Researcher: The target is a protein adenylyltransferase: MSLYADVLEKRDDILRIAAGHGARTVRLFGSVVRGEETPESDIDLLVEFEPGRNLLDHVALVQDLENLLGRTVDVVTEGGLHWYIRDRIHREAVPL

The starting binder is a nanobody: EVQLLESGGGEVQPGGSLRLSCAASGFDFDVILLSWYRQAPGKQREWVSVIWSDGRTFYAESVKGRFTISRDNAKNTLYLQMSSLRAEDTAVYYCAKIYWSEVDGVTSLKMYWGQGTLVTVKP

Co-folded model of the target and the binder:
């Protein structure tokens, strides 16, 4: 089973955890959506936090998702995308 | 080549005190938060305390008033002073650094974990 399929299997849990930390959209991007992952690949998620959320919410989301998924999860916001790549990431990103 | 090493764990009676240390090697100035977590037998790892780079500290409700986090930046060492220990504080305690990493135009928040030190509070 691909890593993408593993993520989709846990989709409802991912979204519930994200909502609990104030992340109101969650999209998958990176090597997993391109089918290029290695055994050491991170799971890359692009999220939008509610206004008023802080860095501790971001950290807690990473912690909880890594616990759920059993591997490194990169939780990225729009501000974490360099302008040069932003359009490409938005085109490849898949909503959960 | 890493980089976080916890020490100071051991056995203690209820009501006792311990000080945990977390020695960081290397000089990684992109760290934004330093943190203690713990994992009791059969439970998931839970957050205990965090110290921000500006010195602000925060605690889980279960340890508030009993534990104190601090950092000595000259020694690159994180501390957790634990007092009024209870049986439910028995766990492996981990330090973590939380930092920004930039790879291929994507900036993400990363966590790096220490190996852990066991704290046992006798019943």
């Amino acid at each position: 089973m691909s890593l993408y399929a593993d993520v989709l299997e846990k989709r409802d849990d991912i979204l519930r955890i994200a909502a609990g930390h104030g992340a109101r959209t969650v999209r998958l991007f990176g090597s997993v959506v391109r089918g290029e992952e290695t055994p050491e690949s991170d799971i890359d998620l692009l999220v939008e936090f509610e206004p008023g959320r802080n860095l501790l919410d971001h950290v807690a989301l990473v912690q909880d998702l890594e616990n759920l998924l059993g591997r490194t999860v990169d939780v990225v916001t729009e501000g974490g995308l360099h302008w040069y790549i932003r359009d490409r990431i938005h085109r490849e990103a898949v909503p959960l | 080549e890493v980089q976080l090493l916890e020490s100071g764990g051991g056995e203690v009676q209820p009501g006792g005190s311990l000080r945990l240390s977390c020695a960081a090697s290397g000089f990684d100035f992109d760290v934004i938060l330093l943190s203690w977590y713990r994992q009791a037998p059969g439970k998931q790892r839970e957050w205990v305390s965090v110290i921000w780079s500006d010195g602000r500290t925060f605690y889980a409700e279960s340890v508030k008033g009993r534990f104190t986090i601090s950092r000595d930046n000259a020694k690159n060492t994180l501390y957790l002073q634990m007092s009024s220990l209870r049986a439910e504080d028995t766990a492996v305690y981990y330090c973590a650094k939380i930092y920004w990493s930039e790879v291929d135009g994507v900036t993400s928040l990363k966590m790096y974990w220490g190996q852990g030190t066991l704290v046992t509070v006798k019943p």

Where do they meet?

Modeller: Numbering each chain sequentially, the binder's CDR loops and framework cover a target helix from Leu55 to Asn67. CDR3 also reaches the target's strand residues Asp74 and Val76 and loop residues including Asp42, Gly80 and His82. All structures and binding effects here are predictions, not experimental findings.

Researcher: With M111F, is binding tightened or loosened?

Modeller: Tightened, by the look of the prediction. In CDR3, Met111 only grazes the target's Val59, Val62 and Gln63, whereas phenylalanine rests against both valines, probably covering that hydrophobic patch better. Although binder Val50 loses contact with target Leu56, this mutant becomes the incumbent.

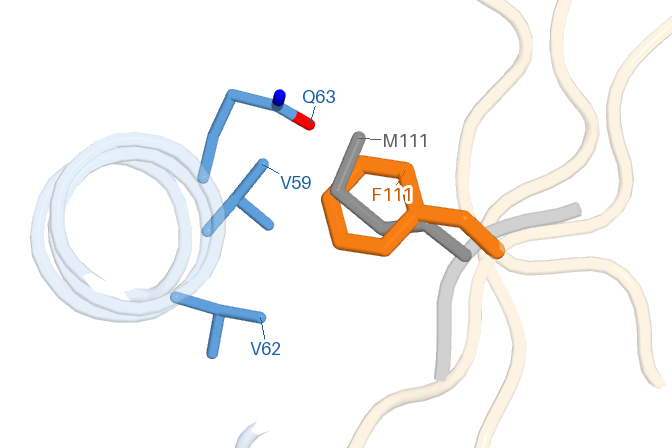
M111F beside target Val59, Val62 and Gln63, with the old side chain gray, the new one orange and target residues blue. Each close-up shows one of several predicted models, with close polar atoms joined by dashes; a bond that most other predictions lack is treated as absent in the text.

Researcher: Does F58L/V106W bring stronger binding than the incumbent's?

Modeller: No, predicted binding weakens sharply. In the incumbent, CDR2's Phe58 lies against target Leu56, and CDR3's Val106 against target Val76. The mutant cannot be placed reliably, and neither change can be blamed alone.

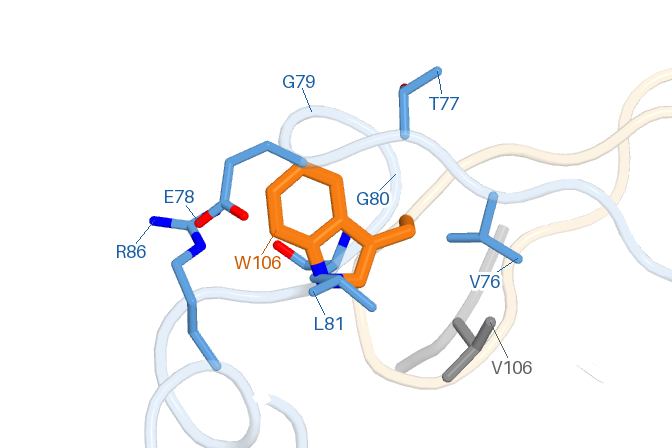
V106W overlaid on the earlier pose, near target Val76, Gly80 and Leu81.

Researcher: What is the expected outcome of V106L?

Modeller: Binding is likely impaired relative to the incumbent. Leucine trades target Val76 for Phe29 and Ile85, suggesting that compact valine fits the strand better.

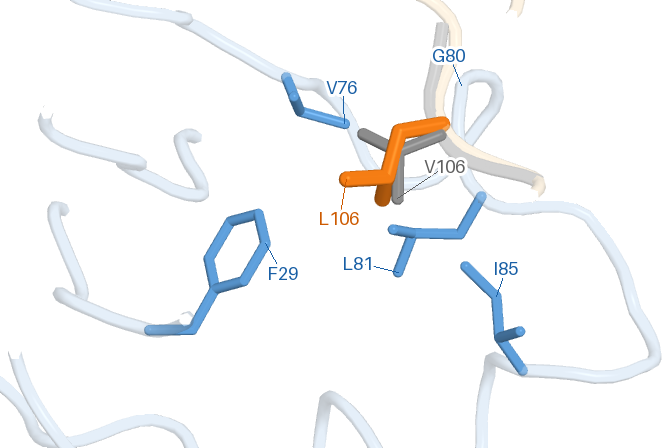
V106L with target Phe29, Val76 and Ile85.

Researcher: Could W100R/V106F give a tighter hold?

Modeller: No, a far looser hold is predicted, with no dependable pose. The changes replace CDR3's tryptophan, which lies on target Leu55 and His58, with a charged residue, and add bulk beside target Val76. Either could hurt.

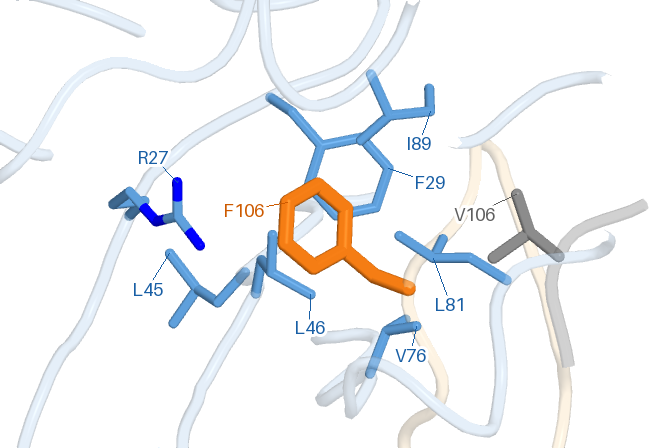
V106F overlaid on the earlier pose, near target Phe29, Val76 and Leu81.

Researcher: What happens to predicted affinity with E102T/K110R?

Modeller: Predicted affinity rises, and both changes enter the incumbent. Binder Glu102 brushes target His82, while threonine has no lasting partner. Arg110 keeps lysine's salt bridges to target Asp42 and Asp74. Binder Val106 gains contact with target Phe29, and binder Ser108 a hydrogen bond to Asp74. Arginine's broad charged group may suit the paired carboxylates, but its contribution is not isolated.

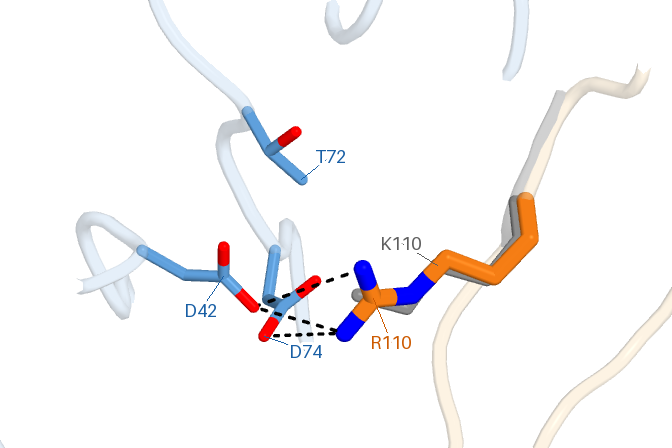
K110R with target Asp42, Thr72 and Asp74.

Researcher: How would V106F alone change engagement with the target?

Modeller: It weakens modelled engagement. The ring keeps target Phe29 and Val76 and adds Asp74 and Ile85, but binder Thr107 stops packing against target Gly80. The extra bulk may unsettle the neighbouring residues.

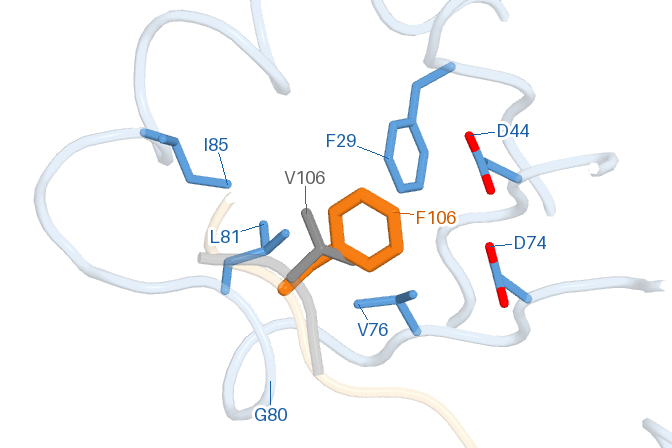
V106F with target Phe29, Asp74, Val76 and Ile85.

Researcher: Does L109T tighten or loosen binding?

Modeller: It greatly loosens predicted binding. CDR3's Leu109 nestles against Leu55, His58 and Val59 on the target helix. Shorter, more polar threonine probably cannot fill that space, though no trustworthy pose shows this.

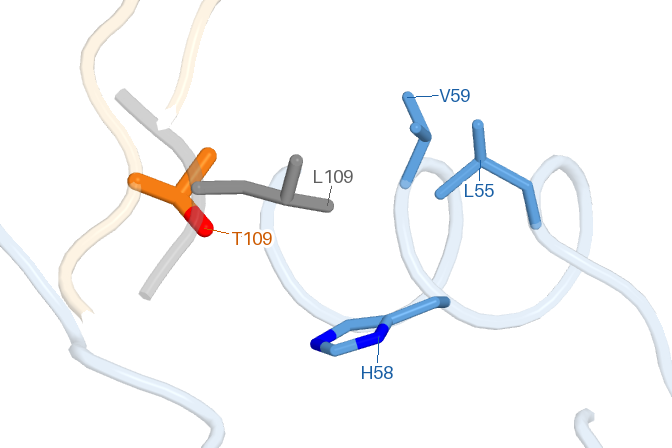
L109T overlaid on the earlier pose, beside target Leu55, His58 and Val59.

Researcher: Does V106E bring about stronger binding?

Modeller: No, computed binding weakens severely, and placement becomes uncertain. A carboxylate is presumably costly to bury where valine meets the target's nonpolar Phe29 and Val76.

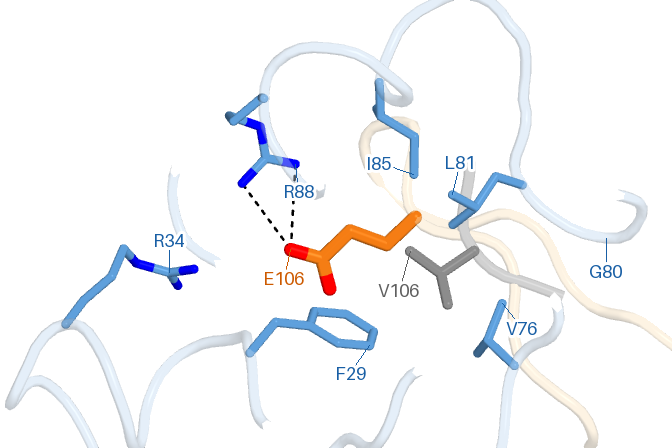
V106E with target Phe29, Val76 and Ile85.

Researcher: How is I98T expected to compare with the incumbent?

Modeller: Binding is likely impaired. CDR3's Ile98 presses on target Val59, which threonine scarcely reaches. Binder Leu33 and Gln44 also lose their respective contacts with target Leu55 and Asn67, so isoleucine may help seat the binder along the helix.

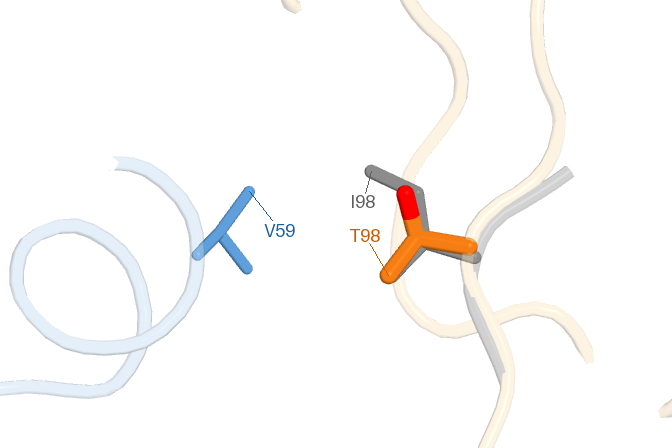
I98T beside target Val59.

Researcher: Could L109S tighten the hold?

Modeller: No, the predicted hold is much looser, and no reliable arrangement emerges. Serine offers even less nonpolar surface than threonine to replace leucine against target Leu55, His58 and Val59.

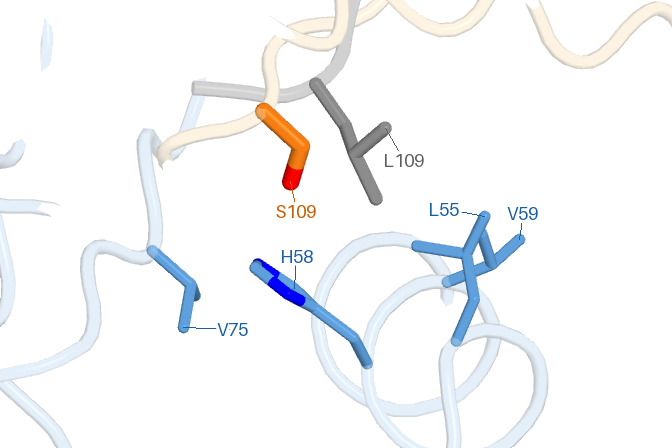
L109S with target Leu55, His58, Val59 and Val75.

Researcher: Describe the effect of L33I on predicted affinity.

Modeller: Predicted affinity falls. Both side chains at this CDR1 position meet target Leu55, so the contacts leave the loss unexplained.

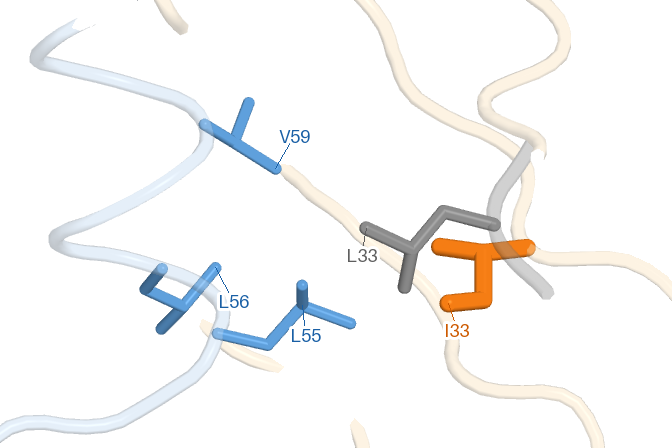
L33I with target Leu55, Leu56 and Val59.

Researcher: How would T102P/L109T alter engagement?

Modeller: It greatly weakens predicted engagement, leaving the pose unresolved. Binder Thr102 has no stable contact to lose, whereas Leu109 sits on the target helix. L109T alone is already very damaging, so proline's effect is unclear.

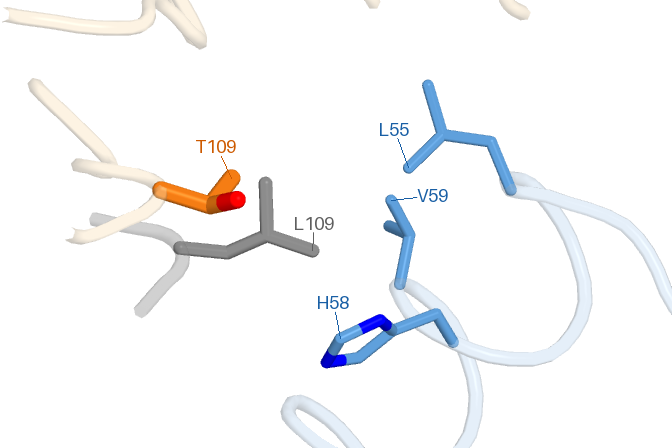
L109T from T102P/L109T overlaid on the earlier pose, beside target Leu55, His58 and Val59.

Researcher: With V106D, is binding tighter or looser?

Modeller: Far looser, according to the prediction, and without a convincing pose. Like glutamate, aspartate probably suffers from bringing charge to target Phe29 and Val76, even with a shorter side chain.

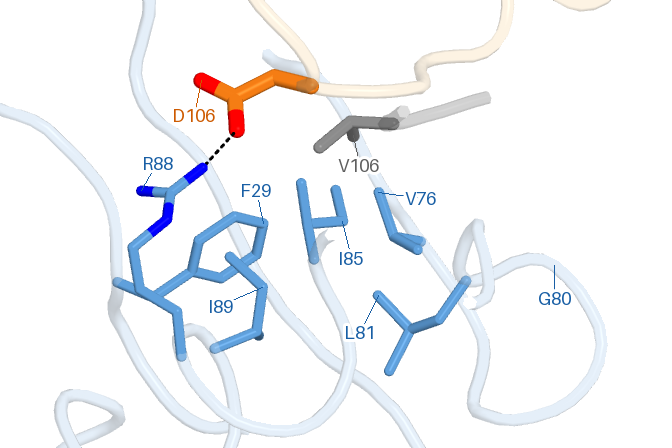
V106D with target Phe29, Val76 and Ile85.

Researcher: Does F58Q/T107I strengthen binding?

Modeller: No, modelled binding weakens. Binder Gln58 still meets target Leu56, and Ile107 keeps threonine's packing and backbone hydrogen bond with target Gly80. These contacts reveal neither the cause nor which change matters.

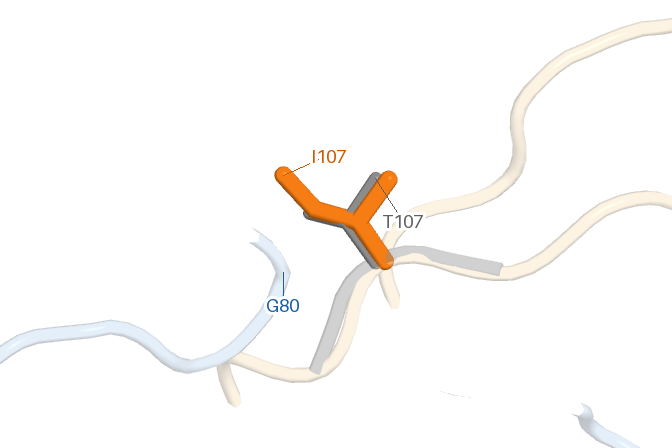
T107I beside target Gly80.

Researcher: What should we expect from D54S/V103P?

Modeller: Binding is likely impaired. Neither position 54 in CDR2 nor 103 in CDR3 consistently touches the target, before or after. An effect on loop shape is possible, but the contacts offer no explanation.

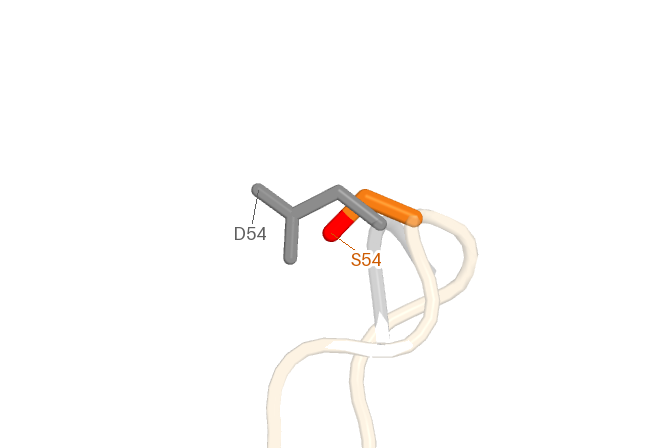
D54S, with no target residue near enough to draw.

Researcher: Could L109Q give a firmer hold?

Modeller: No, a much weaker hold is predicted, with no clear placement. Glutamine has the length that serine and threonine lack, suggesting that leucine's fit against target Leu55, His58 and Val59 also depends on being nonpolar.

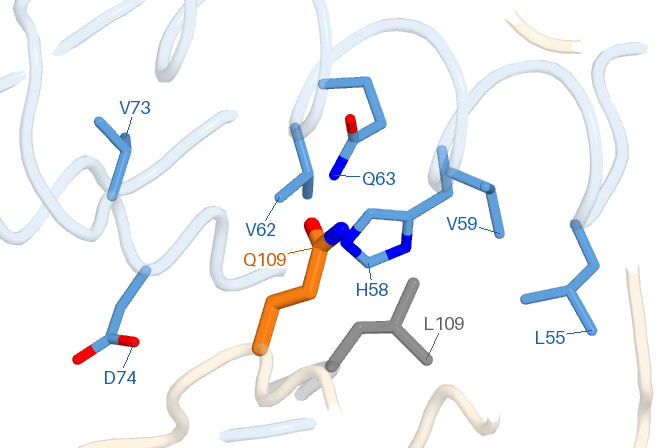
L109Q overlaid on the earlier pose, near target Leu55, His58, Val59 and Val62.

Researcher: How does predicted affinity respond to T107Y?

Modeller: Predicted affinity falls steeply. Tyrosine preserves the backbone hydrogen bond and packing with target Gly80, so the contacts do not account for the drop. Its large ring may be awkward so near the target's backbone.

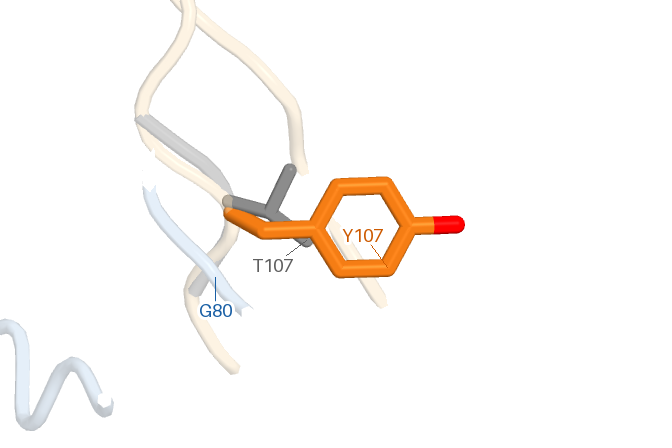
T107Y beside target Gly80.

Researcher: How would S108W affect engagement?

Modeller: It sharply weakens computed engagement, and the binder has no well-defined pose. Ser108 sits against target Asp74 and hydrogen-bonds to it. Tryptophan removes the hydroxyl and probably crowds the strand.

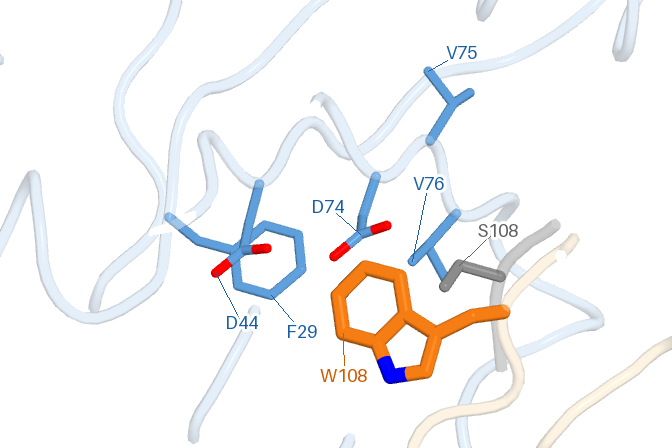
S108W with target Asp74, Val75 and Val76.

Researcher: With W52Q, is binding tightened or loosened?

Modeller: Tightened, judging by the prediction, so the change is kept. CDR2's Trp52 lies against target Leu55 and Leu56, while glutamine only skims Leu56. Reduced contact does not itself explain the gain, though removing the bulky ring may let neighbouring residues settle onto the helix.

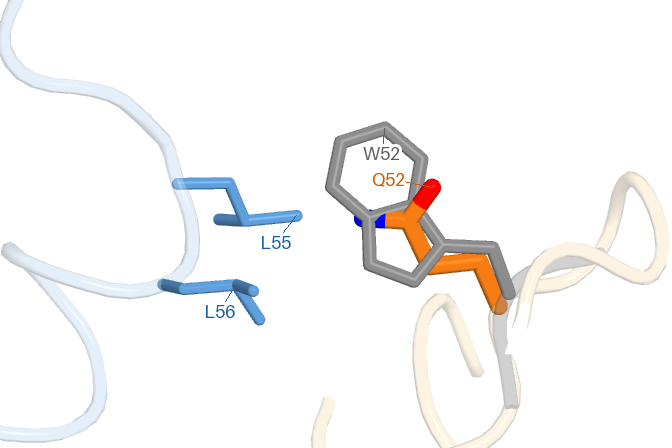
W52Q beside target Leu55 and Leu56.

Researcher: Which design is best overall?

Modeller: The one carrying W52Q/E102T/K110R/M111F, which has a confidently modelled interface and is predicted to bind far better than the start: EVQLLESGGGEVQPGGSLRLSCAASGFDFDVILLSWYRQAPGKQREWVSVIQSDGRTFYAESVKGRFTISRDNAKNTLYLQMSSLRAEDTAVYYCAKIYWSTVDGVTSLRFYWGQGTLVTVKP

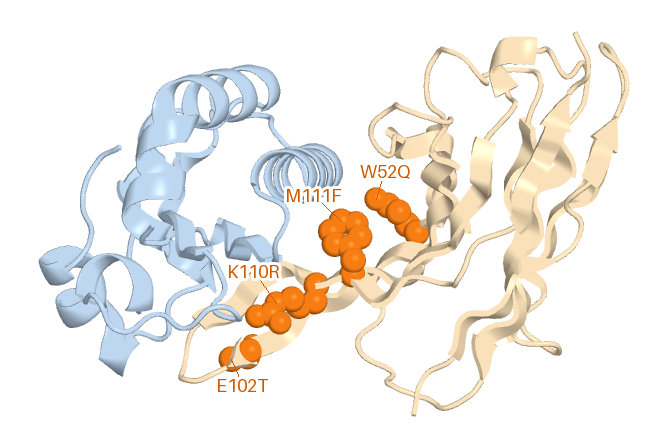
The whole final complex, with the target pale blue, the binder pale orange and side chains that differ from the start as orange spheres.

Researcher: What does this target want from a binder?

Modeller: The predictions favor hydrophobic cover for the target helix from Leu55 to Val62, supplied by binder Leu33, Phe58, Ile98, Trp100, Leu109 and Phe111. Single changes support leucine at 33 and 109, isoleucine at 98 and phenylalanine at 111, while glutamine is preferred to tryptophan at 52. Framework Tyr37, Trp113 and Gln44 extend the interface to target Gln63 and Asn67.

Along the target's strand and loops, they favor a close-fitting CDR3: compact Val106 against target Phe29 and Val76, small Ser108 bonding to target Asp74, and a positive charge at 110 for target Asp42 and Asp74. Binder Gly105 and Thr107 add backbone hydrogen bonds to target His82 and Gly80. In the binder, the predictions disfavor polar replacements at 98 and 109, acidic or larger side chains at 106, and bulky aromatics at 107 and 108.